# Antibody Fv edits against a FeoA-like domain

The target was the ferrous iron transporter FeoA-like domain-containing protein, possibly a single domain of it.

Target sequence (residues named without a prefix): MIPLAFLPDGAKGIVRGIAGGYGVRRRLYELGFVEGTEVIVVRNMGAGPLIVSVYGSRLALGRGVAMKVLVEVGS

Starting Fv (heavy chain H: and light chain L:, each numbered sequentially): VH: EVQLVESGGGLIQPGGSLRLSCSASEFSFSNYFMTWVRQAPGKGLEWVSIISGSGDTLYADSVKGRFSISRDDSRNTLYLQMNSLRAEDTAVYYCARLVFKLARGKASVTFDIWGQGTMVTVSS VL: QSALTQPPSASGSPGQSVTISCTGTRSDVEGFLFVSWYQQHPGKAPKLIISENDIRPSGVPARFSGSKSGNRASLTVSGLQTEDEADYYCSSYDSEDLELVFGTGTKVTVL

Predicted starting complex, target first:
Amino acid sequence: MIPLAFLPDGAKGIVRGIAGGYGVRRRLYELGFVEGTEVIVVRNMGAGPLIVSVYGSRLALGRGVAMKVLVEVGS
Amino acid sequence: EVQLVESGGGLIQPGGSLRLSCSASEFSFSNYFMTWVRQAPGKGLEWVSIISGSGDTLYADSVKGRFSISRDDSRNTLYLQMNSLRAEDTAVYYCARLVFKLARGKASVTFDIWGQGTMVTVSS
Amino acid sequence: QSALTQPPSASGSPGQSVTISCTGTRSDVEGFLFVSWYQQHPGKAPKLIISENDIRPSGVPARFSGSKSGNRASLTVSGLQTEDEADYYCSSYDSEDLELVFGTGTKVTVL
């Protein structure tokens, strides 16, 4: 597994876990970050937030949050 | 030529602080993950910390909460702030360039360029 | 627990082959998918010699080769030369513990 924040533009990850307590997990689950979900990195350039796509919807993630989403790298 | 040059090592007492620097030249520093790896005298290599091009960090458990990695891309310089130093932190500290690749949907991580190292000795 | 175990030493005469193992405590598919190898001469920094299990970077002699099967990676030095006397480390990313891991190291002696 790798933190989502480490993936470059266009990379695909499959959610395998969320680092953090119950509140962090619940909030991310509500946004669609559940095990087996595909996440595509739309923009990860510079120090700004990540822009990701989950189920076709684009989300801005703070980098601290993106470090807690643990993914397996897809093809 | 691509080079990494560490500096800032020395002798420090337990509980002290020290800041290491690593100057990079001849490559697009901001495009690379950078890392610190240490080697205690007569021992093997131990990973310390990694920082992404975007400034995201991971730490080995042995240094988490005491060490802070940072980068200044305008100065092509990597830093390691070491606080609450212990005798077991005594080592040569290398900075290294990390190549992160995605090959057929899998991640690979390699240390392709290394500095010469700087010696940190923590002793009363 | 993240560990890459190597034999502490290996030796061979000039012209022979030496093979160094690097064995993970976890399944290949679970933790250690890609392994890299580093050569370190005394008093010198490590140097990358094999990436991604079996890829030789530009400038590394063809006598160095790598392979991986399951939780075991191997570095082979064929046609052993005196300058190959060094310490060798494997390394990989541990996806469960989110850390970079180095093997325990192997000292190669040329007899």
């Amino acid at each position: 597994m790798i933190p989502l924040a480490f993936l470059p533009d266009g990379a695909k990850g499959i959610v395998r876990g969320i680092a953090g307590g119950y509140g962090v997990r619940r909030r991310l689950y509500e946004l669609g970050f559940v095990e087996g979900t595909e996440v595509i990195v739309v923009r990860n350039m510079g120090a700004g937030p990540l822009i990701v796509s989950v189920y076709g919807s684009r989300l801005a993630l703070g980098r601290g949050v993106a470090m807690k989403v643990l993914v397996e790298v897809g093809s | 030529e691509v080079q990494l040059v560490e500096s800032g090592g020395g002798l420090i007492q337990p509980g002290g602080s020290l800041r290491l620097s690593c100057s990079a030249s001849e490559f697009s520093f901001s495009n690379y993950f950078m890392t610190w790896v240490r080697q205690a005298p007569g021992k093997g290599l131990e990973w310390v910390s990694i920082i992404s091009g975007s400034g995201d960090t991971l730490y080995a458990d042995s240094v988490k909460g005491r060490f802070s990695i940072s980068r200044d891309d305008s100065r092509n310089t990597l830093y390691l702030q070491m606080n609450s130093l212990r005798a077991e932190d005594t080592a040569v500290y290398y900075c290294a360039r990390l190549v992160f690749k995605l090959a057929r949907g899998k991640a690979s991580v390699t240390f392709d360029i290394w500095g010469q190292g700087t010696m940190v000795t923590v002793s009363s | 627990q993240s560990a890459l175990t190597q034999p502490p030493s290996a030796s061979g005469s000039p012209g022979q082959s030496v093979t160094i193992s690097c064995t993970g405590t976890r399944s290949d598919v679970e933790g250690f998918l890609f392994v890299s190898w580093y050569q370190q001469h005394p008093g010198k920094a490590p140097k990358l010699i094999i990436s991604e299990n079996d890829i030789r970077p530009s400038g590394v002699p063809a006598r160095f080769s790598g392979s991986k099967s399951g939780n075991r990676a191997s570095l082979t030095v064929s046609g052993l030369q005196t300058e190959d006397e060094a310490d060798y480390y494997c390394s990989s990313y541990d996806s469960e513990d989110l850390e970079l891991v180095f093997g325990t190291g192997t000292k190669v002696t040329v007899l």

All structures and changes in binding below were computed, and none was measured.

## CDR-H2 and CDR-H3

The first mutant carried H:S54G. In CDR-H2, H:Ser54 had only grazed target Asn44, Gly46, Ala47 and Arg63. With this edit, the Fv was predicted to grip the target far better, and it became the incumbent, the best design so far. The backbone of H:Gly54 hydrogen-bonded to Arg63, probably because losing the side chain let the loop settle closer.

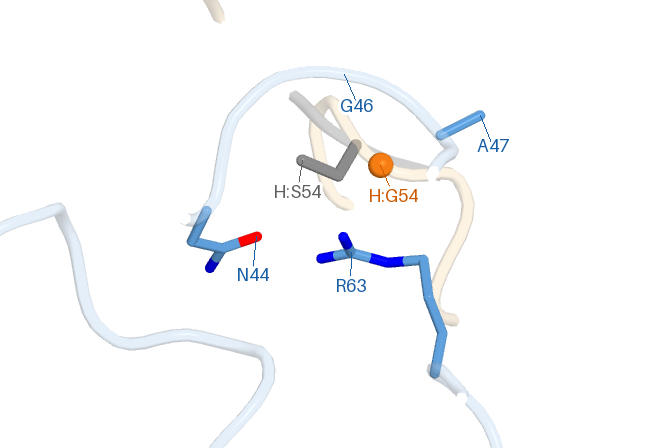
H:S54G near Asn44, Gly46, Ala47 and Arg63, with the old side chain gray, the new residue orange and target residues blue. These views use one predicted model apiece and draw its polar contacts as dashes; the description keeps to bonds found in a majority of the models.

H:L58N/H:G105V replaced H:Leu58, which rested against Phe6 and Met67, and H:Gly105, which brushed Val73. The pair appeared highly detrimental to predicted binding and was dropped. No reliable pose emerged. A polar asparagine may have suited the two hydrophobic partners poorly, though the valine could also have contributed.

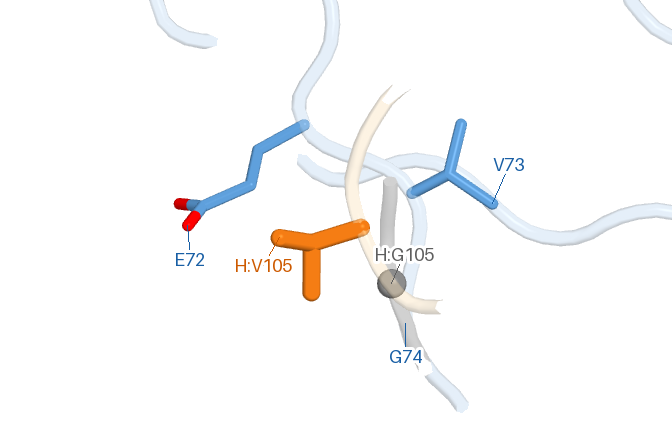
H:G105V beside target Glu72, Val73 and Gly74.

H:G54E/H:D56E changed the glycine bonded to Arg63 along with H:Asp56, which formed a salt bridge to that arginine and touched Phe6 and Met67. The mutant was predicted to associate far less readily than the incumbent and was discarded. It could not be placed with confidence. Local fit near Arg63 may have mattered more than added negative charge.

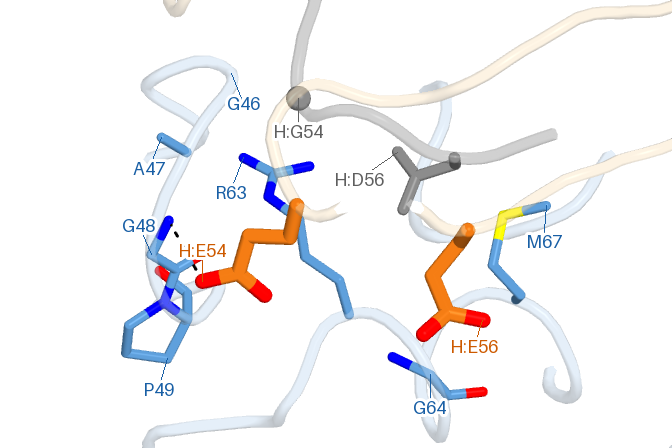
H:G54E/H:D56E near target Gly46 to Pro49, Arg63 and Met67.

H:A103I/H:V109F altered two CDR-H3 residues that had no steady target contact. In summary, the prediction was an improvement, and both edits were kept. H:Phe109 reached Phe6, while H:Ile103 stayed free. L:Tyr93 gained contact with Ile2, but H:Asp56 left Phe6 and L:Ser95 lost its hydrogen bond to the Met1 backbone. Packing between the aromatic rings was a plausible cause, although neither edit was tested alone.

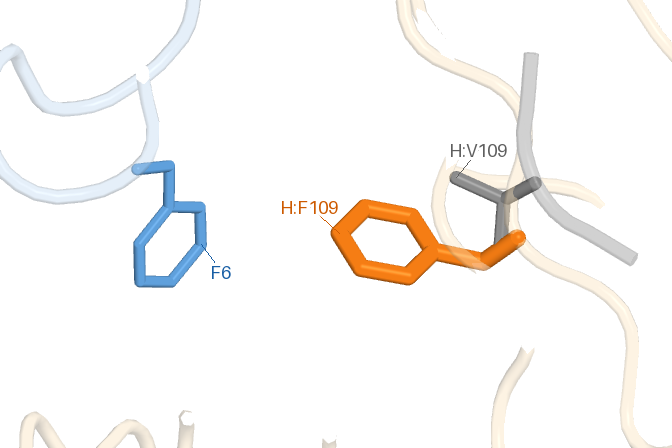
H:V109F beside target Phe6.

H:L58W/L:E30D replaced the leucine on Phe6 and Met67 and a CDR-L1 glutamate with no lasting contact. Predicted binding afterwards was sharply reduced, and the incumbent stood. H:Trp58 lay against Pro3 instead, and L:Asp30 sat near the like-charged Glu72. H:Asp56 gained packing against Arg63, but H:Ser52 lost Phe6 and H:Gly54 lost its hydrogen bond. The bulky indole probably displaced CDR-H2, perhaps with charge repulsion adding to the cost.

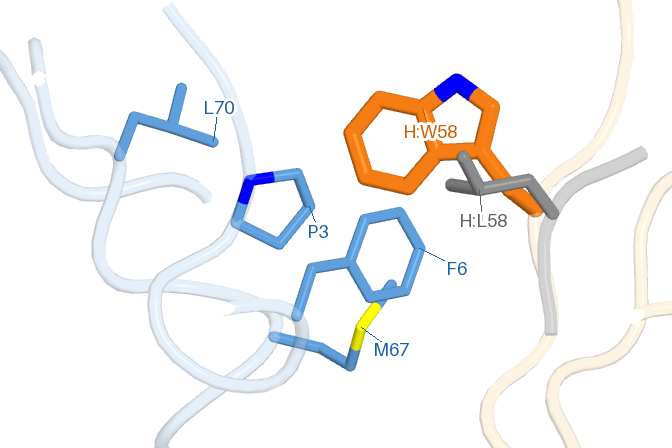
H:L58W with target Pro3, Phe6, Met67 and Leu70.

H:G53P/L:I55V changed residues in CDR-H2 and CDR-L2, neither steadily touching the target. With these edits, the modelled grip was better, and the mutant became the incumbent. Neither new residue made contact, while H:Phe100 took over from L:Tyr93 against Ile2. The contacts did not explain the gain, though proline may have stiffened CDR-H2 in a useful shape.

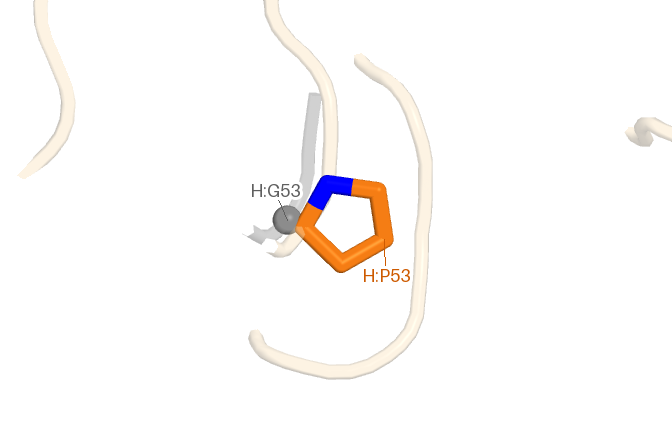
H:G53P, with no target residue close enough to draw.

## Around the target's N-terminal segment

H:F33W/H:L58D/L:L98W replaced three hydrophobic contacts: H:Phe33 on Phe6, H:Leu58 on Phe6 and Met67, and L:Leu98 on Pro3 and Leu70. The combination appeared very damaging to computed binding and was rejected. It gave no dependable pose. Crowding by the tryptophans or a charge against a nonpolar patch could have been responsible.

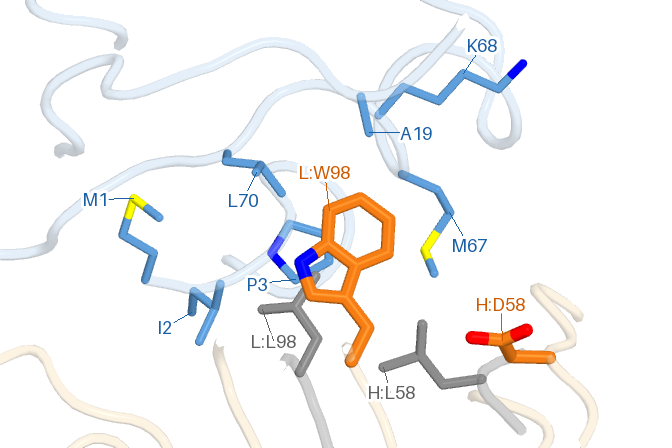
L:L98W and H:L58D near target Met1, Ile2, Pro3, Met67 and Leu70.

L:S95Y changed the CDR-L3 serine lying against Met1. This mutant was expected to associate less readily than the incumbent and was set aside. L:Tyr95 still touched Met1 and added a hydrogen bond between their backbones, so the contacts did not account for the loss. The large ring may have been awkward to accommodate beside the target's terminus.

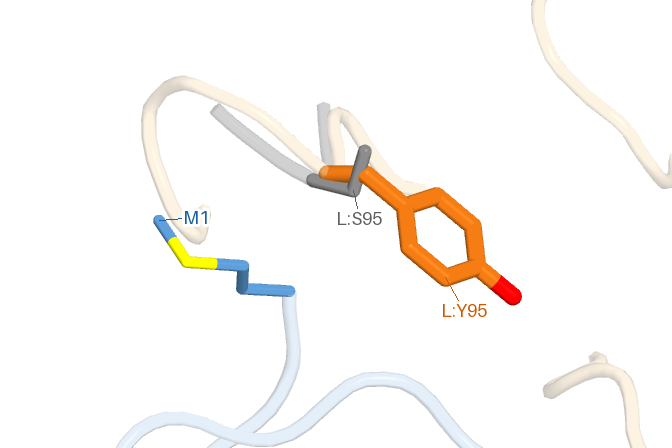
L:S95Y beside target Met1.

H:N31K/H:V99I edited CDR-H1 and CDR-H3 at positions without stable target contacts. The prediction amounted to a neutral change, and the incumbent was retained. Neither replacement engaged the target, which probably left the added charge and bulk with little to act on.

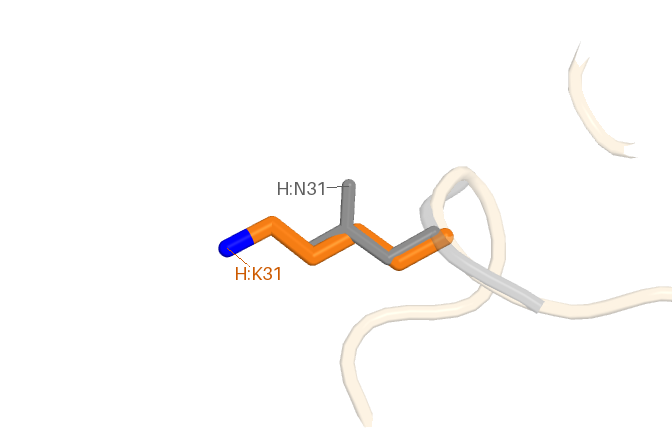
H:N31K, with no target residue within drawing range.

## Arg63 and the light-chain loops

H:D56E/L:F32Y/L:P57A lengthened the aspartate that lay against Met67 and Arg63 and paired with the arginine's charge. The two light-chain residues had no steady contacts. Binding after these edits was computed to be much reduced, and none was kept. H:Glu56 touched both partners but lost the salt bridge, while H:Lys106 formed one with Glu72. The extra methylene probably misplaced the carboxylate, although this edit was never isolated.

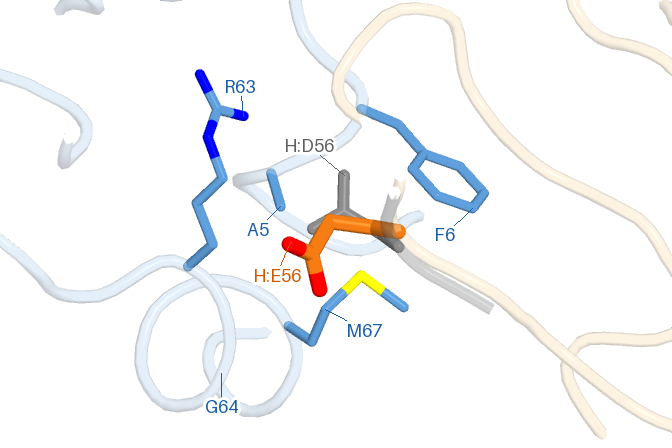
H:D56E near target Phe6, Arg63 and Met67.

H:F33Y/H:F100Y/L:Y93H changed H:Phe33 on Phe6, H:Phe100 on Ile2, and L:Tyr93, which hydrogen-bonded to the Met1 backbone. With these edits, the Fv was predicted to hold the target far more weakly, and the incumbent remained. No trustworthy pose was found. Hydroxyls at nonpolar contacts may have been costly, or histidine too short to reach Met1.

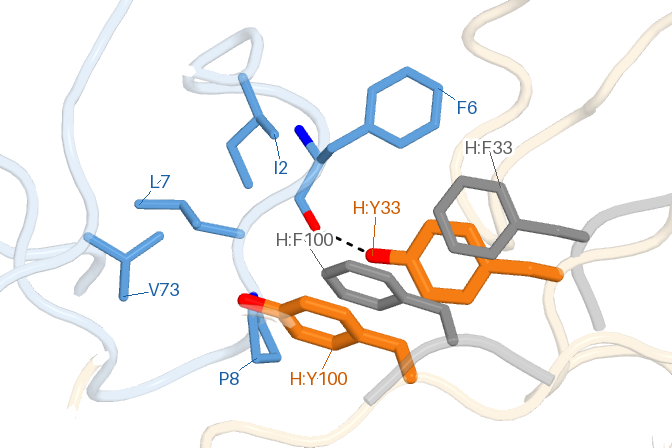
H:F33Y/H:F100Y near target Ile2, Phe6, Leu7, Pro8 and Val73.

H:A107Q/L:Y93F/L:L98F replaced an alanine that skimmed Ile2, the tyrosine bonded to Met1, and the leucine on Pro3 and Leu70. The set appeared strongly detrimental to modelled binding and was dropped. H:Gln107 met Ile2, and L:Phe98 spread across Met1, Ile2, Pro3 and Leu70, but L:Phe93 only grazed Met1. The added contacts may not have repaid the loss of the tyrosine's hydrogen bond.

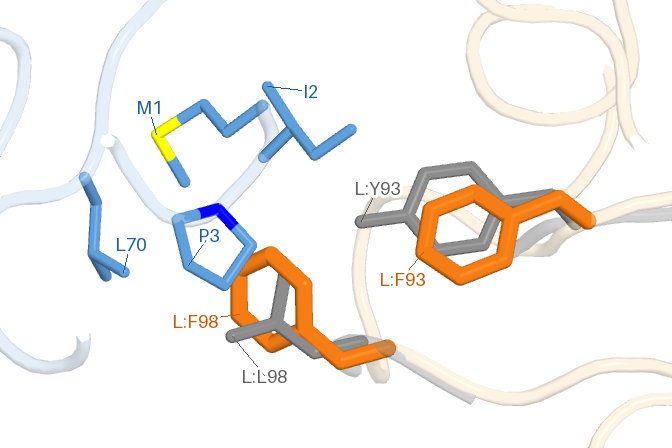
L:Y93F/L:L98F with target Met1, Ile2, Pro3 and Leu70.

L:S95M again replaced the serine against Met1. The mutant was predicted to associate less readily than the incumbent and was not carried forward. Despite its length, L:Met95 made only marginal contact with target Met1. Together with the tyrosine result, this suggested that a small side chain suited the position.

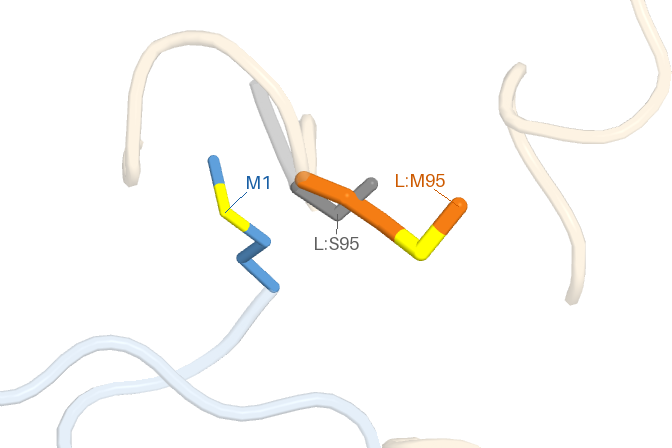
L:S95M beside target Met1.

## The heavy-chain loops at Ile2, Pro8 and Arg63

H:F100L/L:F34Y/L:E96I changed the phenylalanine on Ile2 and two light-chain residues lacking steady contacts. Overall, the computed change was neutral, so the incumbent stayed. H:Leu100 still touched Ile2, and the light-chain replacements remained unengaged. H:Phe109 moved from Phe6 to Ile2, and H:Lys106 formed a salt bridge with Glu72. Leucine seemed an adequate hydrophobic substitute for the ring.

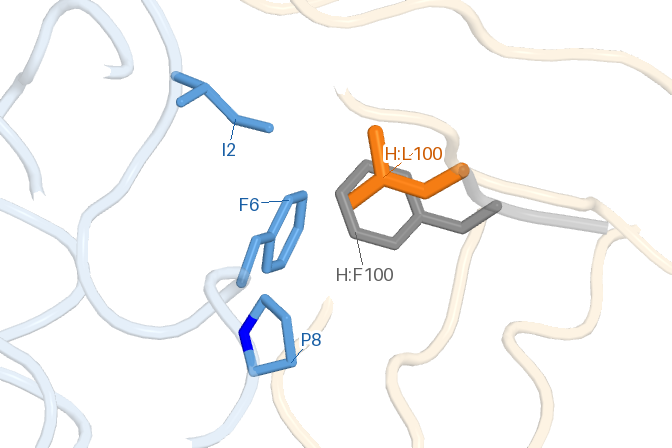
H:F100L near target Ile2, Phe6 and Pro8.

H:G54T/L:D97E replaced the glycine whose backbone bonded to Arg63 and a CDR-L3 aspartate with no stable contact. Binding afterwards was predicted to be reduced, and the pair was discarded. H:Thr54 lay against Asn44, Met45 and Gly46 and hydrogen-bonded to Arg63, while L:Glu97 stayed free. H:Lys106 paired with Glu72 and L:Tyr93 met Ile2, but H:Phe100 lost Ile2 and H:Leu102 lost Pro8. The threonine side chain may have shifted the target against CDR-H3.

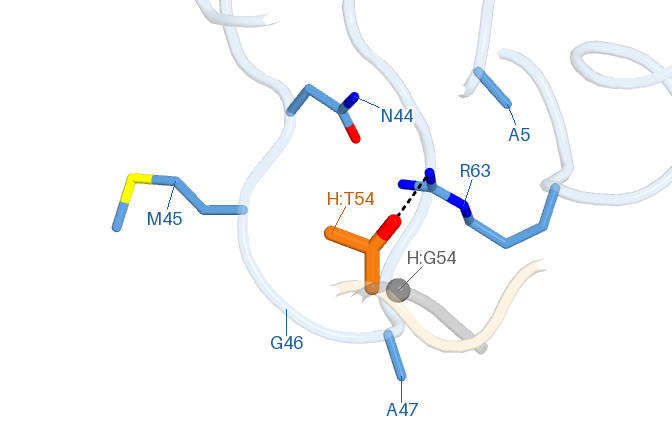
H:G54T near target Asn44, Met45, Gly46 and Arg63.

H:V99I/H:F100L/L:F34L changed the phenylalanine on Ile2, its CDR-H3 neighbor and a CDR-L1 residue, the latter two without steady contacts. With these edits, the predicted grip was better, and all three entered the incumbent. H:Leu100 lightly touched Ile2 and Phe6, H:Ile99 and L:Leu34 made no lasting contact, and H:Leu102 gained Leu7. Both heavy-chain edits had appeared separately in neutral mutants, so L:F34L or the combination may have helped reseat CDR-H3.

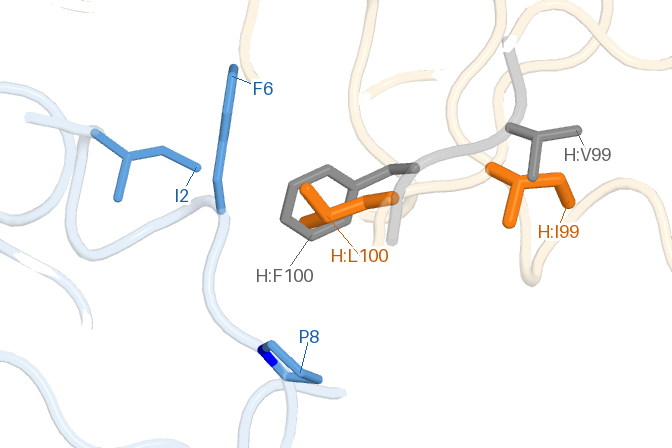
H:V99I/H:F100L near target Ile2, Phe6 and Pro8.

H:L58Y/H:L102W put aromatic rings in place of H:Leu58, on Phe6 and Met67, and H:Leu102, on Leu7, Pro8 and Val73. The pair appeared severely detrimental to predicted binding and was rejected. Its pose was uncertain. Either ring may have been too large for a surface that leucine fitted.

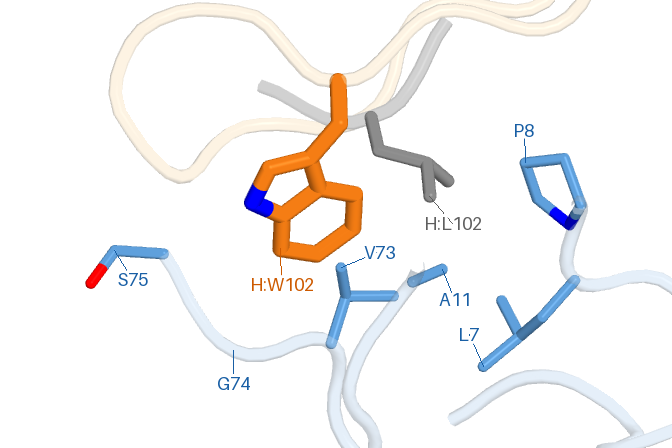
H:L102W laid onto the incumbent's pose, near target Leu7, Pro8, Ala11 and Val73.

## The whole interface

The best design carried H:G53P/H:S54G/H:V99I/H:F100L/H:A103I/H:V109F/L:F34L/L:I55V. It was predicted to bind far better than the starting Fv, with a confidently modelled interface.

Final sequence: VH: EVQLVESGGGLIQPGGSLRLSCSASEFSFSNYFMTWVRQAPGKGLEWVSIISPGGDTLYADSVKGRFSISRDDSRNTLYLQMNSLRAEDTAVYYCARLILKLIRGKASFTFDIWGQGTMVTVSS VL: QSALTQPPSASGSPGQSVTISCTGTRSDVEGFLLVSWYQQHPGKAPKLIISENDVRPSGVPARFSGSKSGNRASLTVSGLQTEDEADYYCSSYDSEDLELVFGTGTKVTVL

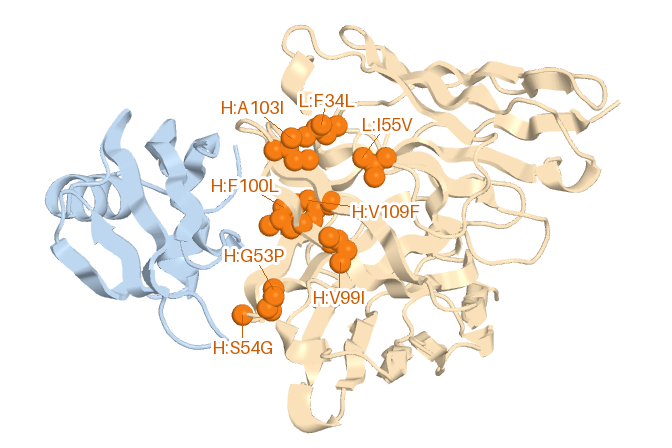
The final complex, with the target pale blue, the Fv pale orange and side chains that differ from the start as orange spheres.

The predictions favored a hydrophobic surround for target Phe6, built from H:Phe33, H:Leu58 and H:Phe109 with the small H:Ser52 alongside. H:Leu58 also covered Met67, and H:Phe109 reached Ile2. Medium-sized aliphatic side chains suited the neighboring surfaces, with H:Leu102 on Leu7, Pro8 and Val73, and L:Leu98 on Leu70.

At Arg63, the models favored H:Gly54 for its backbone hydrogen bond and the short acid H:Asp56 for its salt bridge. The glycine was the only gain traced to a single edit. At Met1, they favored the hydroxyl-bearing L:Tyr93 and the small L:Ser95, both hydrogen-bonded to the target backbone in the final model.

The predictions argued directly against enlarging L:Ser95. Less directly, since the edits came in groups, they argued against lengthening H:Asp56, making H:Leu58 polar, putting aromatic rings at H:Leu58, H:Leu102 or L:Leu98, and replacing H:Phe33 or L:Tyr93. More contacts did not reliably mean stronger predicted binding, and the later gains came from mutants that kept the main contact residues and adjusted the loops around them.